# Shaping a minibinder against a bacterial acetyltransferase

The surface this binder covered was a stretch of strands, flanked by loops and a helix, where aromatic and aliphatic side chains lay among polar ones. It belonged to a bacterial ribosomal-protein-alanine N-acetyltransferase, and the binder was a 75-residue miniprotein. Every structure and binding outcome here was computed, and none was tested at the bench.

Here is the target: MAFPGELLHNVEIRKMVMADVPVVTALDRAEDPDPWTENIFRHELQLPMSHTLLAFGKREQGDRIAGFITFWMAADEVQLHKIVVSWPVRRRGVARKLFQAMTDQALARNLSRATLEVRRTNEAAVKLYETFGYRVTAVRKGYYDETGEDALIMSAELRPAAKPF

And here is the starting binder: MSEYRLFAVPDAPPYRGPVAVLQVGDRFYVFRLTRRGLRRALHLIARLARSEEDRRRLAAEARRLYEEVMRERRR

Each trial made one replacement in the parent sequence, meaning the best design up to that point. Let's take them in order.

## Ala20Gly

We begin in the binder's second strand, where Ala20 had no lasting contact with the target. For Ala20Gly, the model expected binding to rise, and this variant became the parent sequence. Glycine made no steady contact either, so the contacts did not explain the gain.

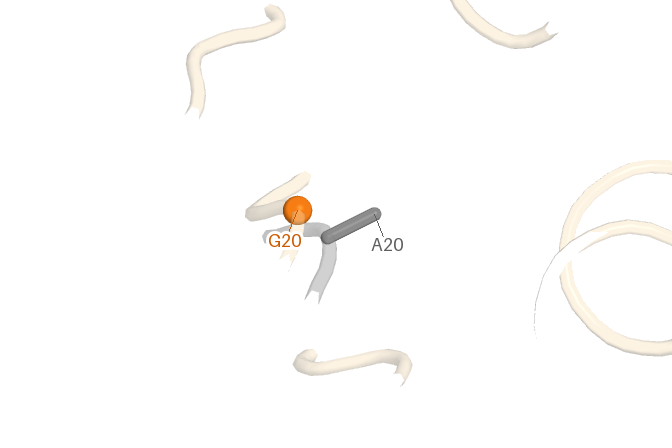
Ala20Gly is shown with the old side chain in gray and the new in orange; target residues, blue in these close-ups, are too distant to appear. In every panel, a dashed line is a polar contact in that particular model; the discussion ignores those that don't recur across predictions.

## Arg27Glu

Arg27, in the binder's third strand, hydrogen-bonded to the backbone of the target's Ala75. What Arg27Glu did, basically, was reduce predicted binding. Glutamate found no steady partner, probably because it cannot donate a hydrogen bond to a backbone carbonyl as arginine can.

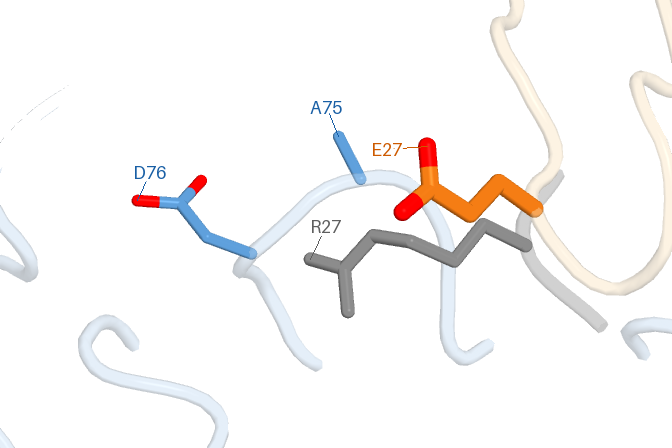
Arg27Glu is shown with the target's Ala75 and Asp76.

## Pro14Ala

The binder's loop residue Pro14 rested against the target's Trp36 and His81 and made a backbone hydrogen bond to its Tyr143. Benchmarked against the parent sequence, Pro14Ala ranked far higher for predicted binding, and it was carried forward alongside Gly20.

Alanine kept only the His81 contact, but the binder's Tyr15 now reached His81 too. Perhaps a small residue without proline's ring let the loop settle more comfortably.

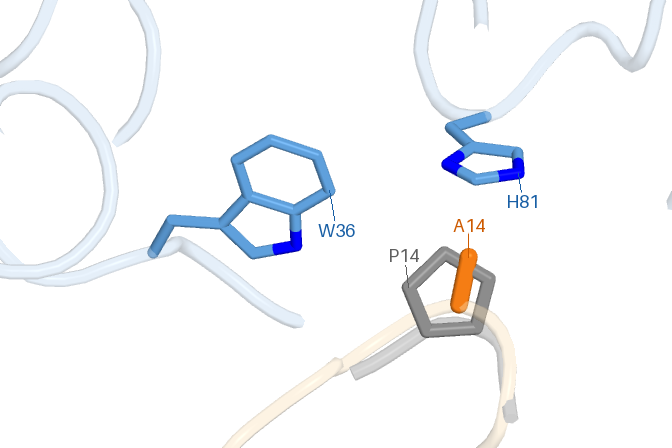
Pro14Ala is shown with the target's Trp36 and His81.

## Pro13Trp

Next door in the binder's loop, Pro13 lay against the target's Trp36 and Ile40. For Pro13Trp, the model expected binding to fall sharply.

Tryptophan touched the target's Asp34 and Trp36 but left Ile40. The binder's Ala14 gained a backbone hydrogen bond to target Tyr143, while binder Tyr15 lost target His81. The bulky indole probably disturbed the seating of the loop.

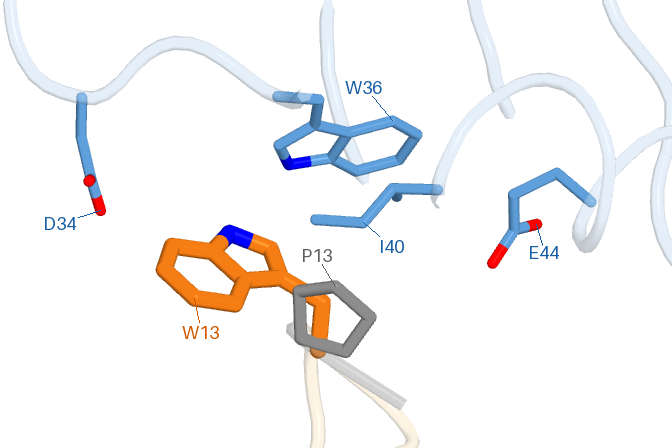
Pro13Trp is shown with the target's Asp34, Trp36, Ile40 and Glu44.

## Tyr15Asn

Further along that loop, the binder's Tyr15 leaned on the target's Trp72 and His81 and hydrogen-bonded to its Gln79. Tyr15Asn reduced predicted binding. Only the Trp72 contact survived. Asparagine can make hydrogen bonds, but it apparently lacked tyrosine's reach and broad aromatic face.

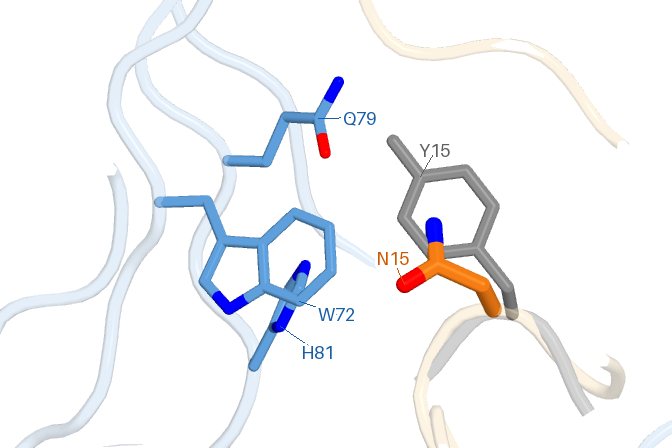
Tyr15Asn is shown with the target's Trp72, Gln79 and His81.

## Phe28Ala

Phe28, in the binder's third strand, covered the target's Pro48, Met49 and Ala74, and its backbone hydrogen-bonded to that of target Ala75. Set against the parent sequence, Phe28Ala ranked lower for predicted binding.

The backbone bond held, but the side-chain packing went, and binder Phe7 lost target Met49. The binder's Gln23 picked up target Pro48, seemingly a poor substitute for a ring on this hydrophobic patch.

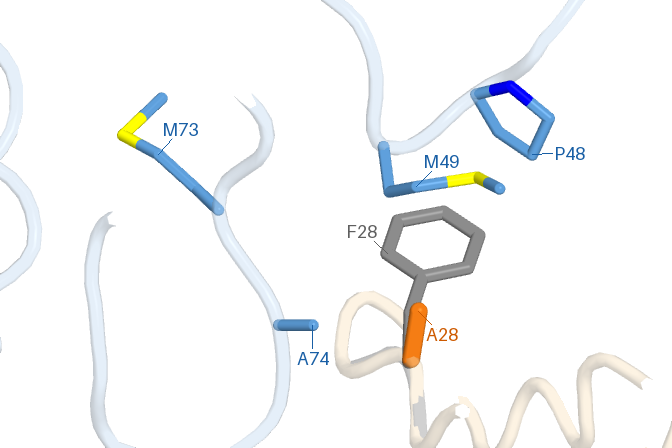
Phe28Ala is shown with the target's Pro48, Met49, Met73 and Ala74.

## Val19Tyr

Back in the second strand, the binder's Val19 sat against the target's Trp72. For Val19Tyr, the model expected a steep fall in binding.

Tyrosine kept Trp72 and added the target's His81, but look at the binder's loop. Ala14 lost His81, Tyr15 lost its bond to target Gln79, and Tyr15 took over target Trp36 from Pro13. The new ring likely intruded on space the loop needed.

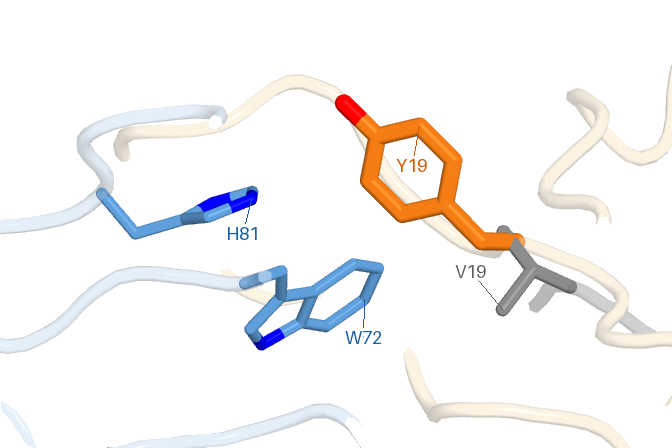
Val19Tyr is shown with the target's Trp72 and His81.

## Phe7Asn

In the first strand, the binder's Phe7 nestled against the target's Pro48 and Met49. What Phe7Asn did was weaken predicted binding. Asparagine held no steady contact, presumably being too short and polar for those greasy side chains.

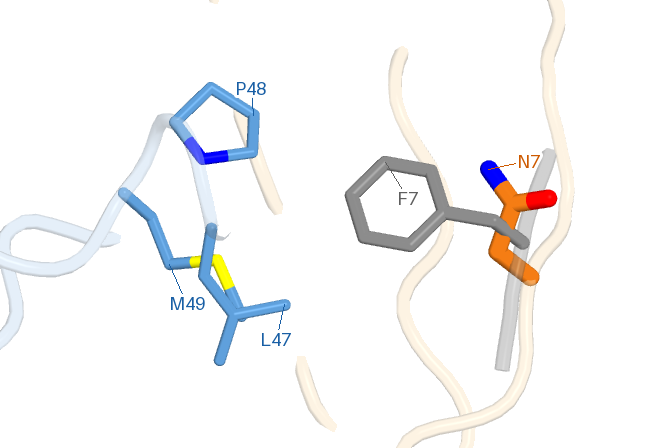
Phe7Asn is shown with the target's Leu47, Pro48 and Met49.

## Pro13Ile

This trial returned to the binder's Pro13, which touched the target's Trp36 and Ile40. Compared with the parent sequence, Pro13Ile ranked lower for predicted binding.

Isoleucine kept both partners, yet binder Tyr15 lost target His81, just as it had with tryptophan here. That suggested proline's constrained backbone was helping to position the loop.

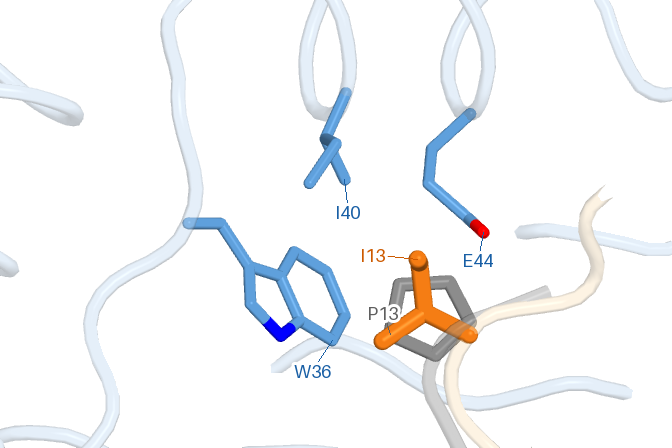
Pro13Ile is shown with the target's Trp36, Ile40 and Glu44.

## Val9Met

Val9, in the binder's first strand, touched the target's Leu47 and Trp72 in the parent sequence. For Val9Met, the model expected binding to drop a long way.

Methionine retained both, and binder Arg16 gained a salt bridge to target Asp34. However, the binder's Phe7 came off target Pro48, and its Val19 came off target Trp72. The longer side chain may have pried its neighbors away.

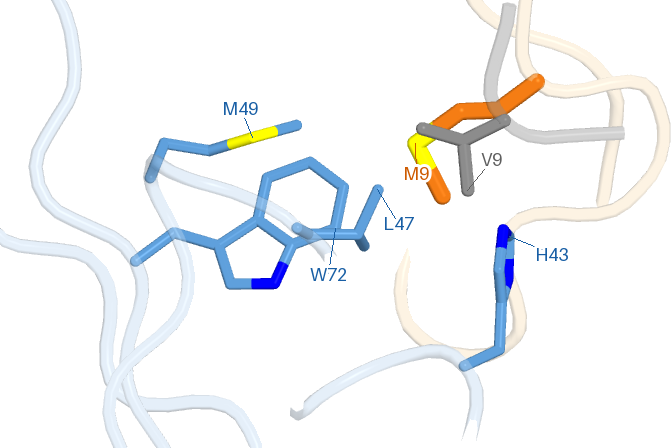
Val9Met is shown with the target's His43, Leu47, Met49 and Trp72.

## Val21Ile

The binder's Val21, in the second strand, met the target's Met49. Val21Ile basically left predicted binding as it was, so the parent sequence kept valine.

Isoleucine touched both Met49 and Trp72 on the target. Binder Arg16 formed a salt bridge with target Asp145, and binder Asp26 a backbone hydrogen bond with target Arg109, while binder Phe7 lost Met49. The gains and the loss may have canceled.

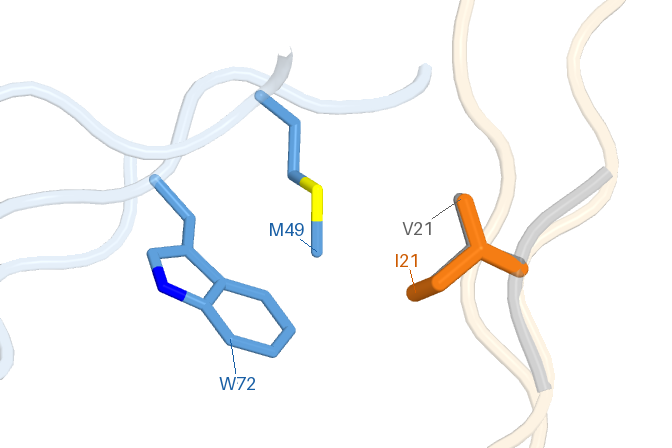
Val21Ile is shown with the target's Met49 and Trp72.

## Val30His

From the third strand, the binder's Val30 also pressed on the target's Trp72. Benchmarked against the parent sequence, Val30His ranked far lower for predicted binding.

Histidine kept Trp72 and added a hydrogen bond to the target's Gln79, so the contacts alone did not account for this. One possibility is that partly burying a larger, polar ring cost more than the bond repaid.

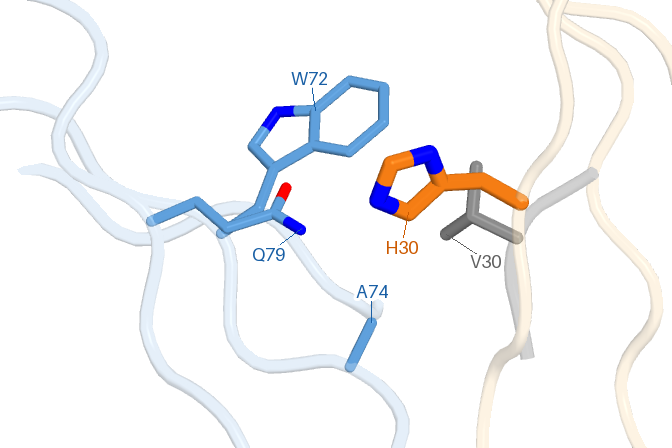
Val30His is shown with the target's Trp72, Ala74 and Gln79.

## Val19Phe

Now we revisit the binder's Val19, on the target's Trp72. For Val19Phe, the model expected binding to fall heavily.

The ring touched the target's Trp72 and His81, and the binder shifted position. Its Phe7, Pro13 and Ala14 lost the target's Met49, Ile40 and His81, respectively. With both aromatic replacements faring badly, bulk seemed a likelier culprit than tyrosine's hydroxyl.

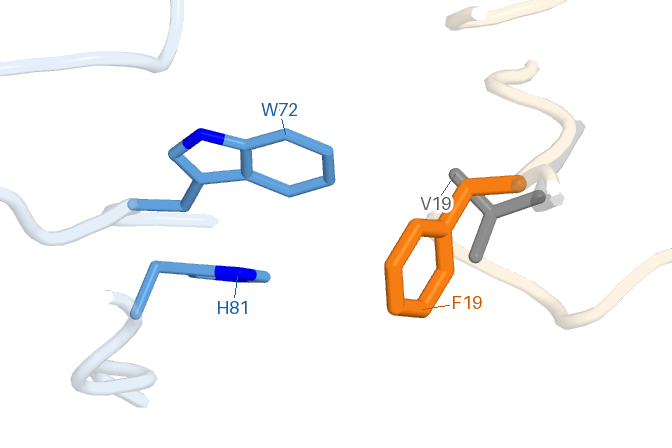
Val19Phe is shown with the target's Trp72 and His81, with the old binder laid onto the new pose.

## Tyr29Trp

Tyr29, in the binder's third strand, lay against the target's Ala75. What Tyr29Trp did was leave predicted binding about where it stood, and tyrosine stayed. Tryptophan made the same contact, suggesting that either ring could cover so small a partner.

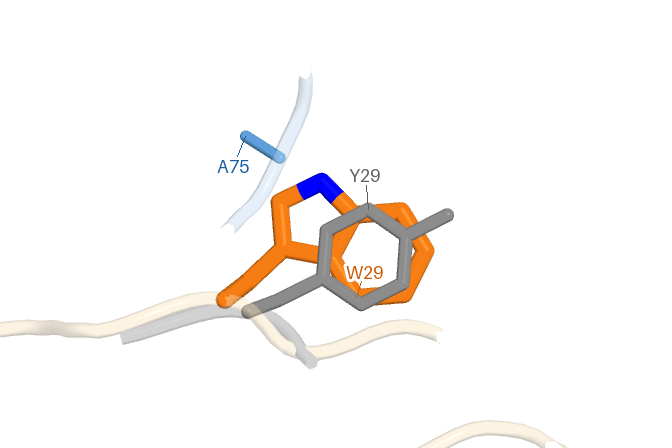
Tyr29Trp is shown with the target's Ala75.

## Pro10Tyr

The binder's loop residue Pro10 only grazed the target's His43. Set beside the parent sequence, Pro10Tyr ranked about equally for predicted binding and was not kept. Tyrosine found no lasting partner, although binder Asp11 now touched target Ile40. This position probably contributed little directly.

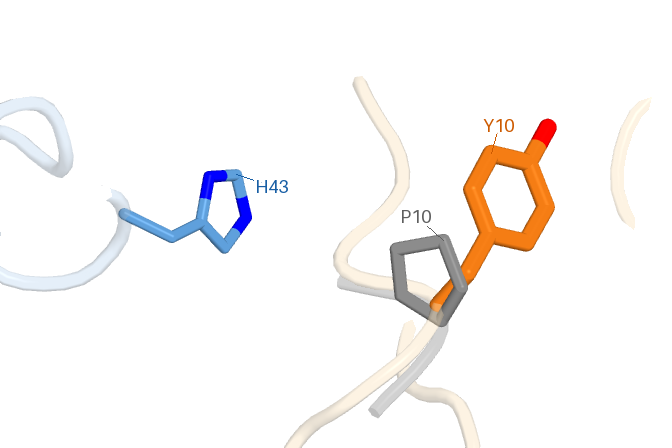
Pro10Tyr is shown with the target's His43.

## Ala14Leu

The binder's Ala14, introduced earlier in the loop, touched the target's His81. For Ala14Leu, the model expected a large fall in binding.

Leucine reached the target's Gln79, His81 and Glu117, and binder Arg16 formed a salt bridge with target Asp145. But the binder's Phe7, Pro13 and Tyr15 lost the target's Met49, Ile40 and His81, respectively. Alanine had now outranked both proline and leucine, suggesting a tight, rather polar spot.

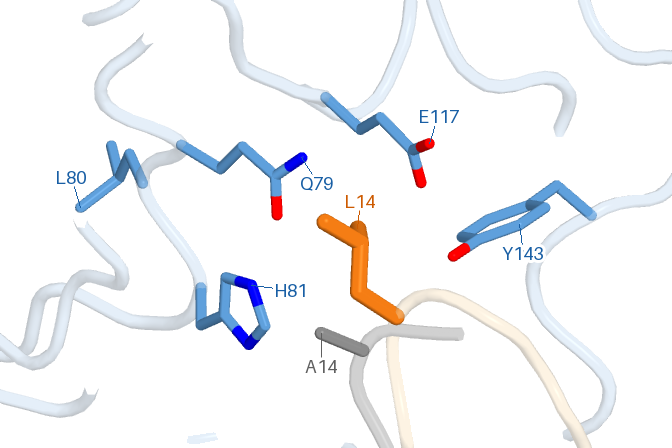
Ala14Leu is shown with the target's Gln79, Leu80, His81, Glu117 and Tyr143.

## Phe28Trp

In the third strand, the binder's Phe28 covered the target's Pro48, Met49 and Ala74, with its backbone bonded to target Ala75. Phe28Trp reduced predicted binding.

Tryptophan preserved all of that, but binder Phe7 lost target Met49. That loss had also accompanied the neutral Val21Ile, so it was at most a partial explanation. Since alanine had ranked lower too, phenylalanine seemed the best-fitting size of those tried.

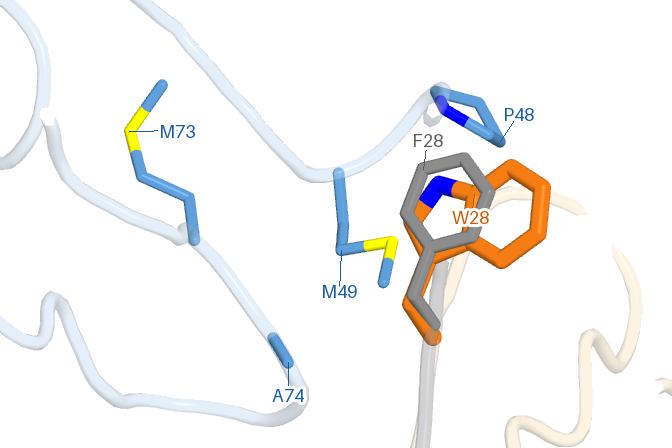
Phe28Trp is shown with the target's Pro48, Met49, Met73 and Ala74.

## What this target wants from a binder

The best design carried Ala20Gly/Pro14Ala. It ranked far above the start for predicted binding, with a confidently modeled interface.

Here is its sequence: MSEYRLFAVPDAPAYRGPVGVLQVGDRFYVFRLTRRGLRRALHLIARLARSEEDRRRLAAEARRLYEEVMRERRR

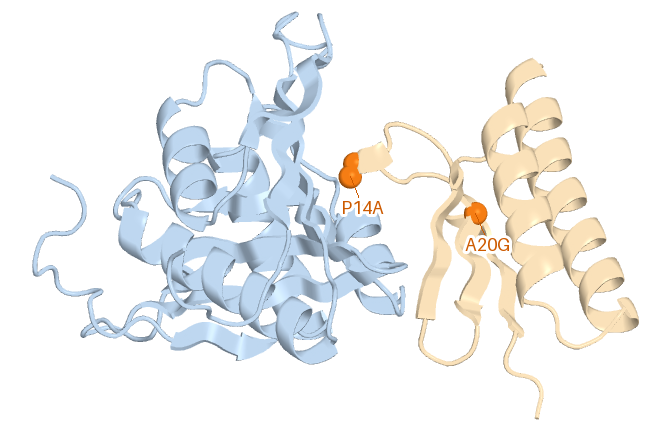
The final complex is shown with the target in pale blue, the binder in pale orange and the changed side chains as orange spheres.

So what should you take away? The predictions favored compact hydrophobic residues around the target's Trp72, with valine at binder positions 9, 19 and 30, and valine or isoleucine at 21. They favored phenylalanine at binder positions 7 and 28, over the target's Pro48 and Met49. The target's Ala75 backbone was served by the binder's Arg27 side chain and Phe28 backbone.

In the binder's loop, the predictions favored Pro13 against target Trp36 and Ile40, a small Ala14 against target His81, and Tyr15 spanning target Trp72, His81 and Gln79. Glycine was preferred at binder position 20 for unclear reasons, while positions 10 and 29 tolerated the replacements tried.

Finally, the predictions argued against stripping the binder's contacting aromatic rings, reversing the charge at its position 27, or adding bulk at its positions 9, 13, 14, 19, 28 and 30. On this surface, a new contact often came at the expense of the neighbors' fit.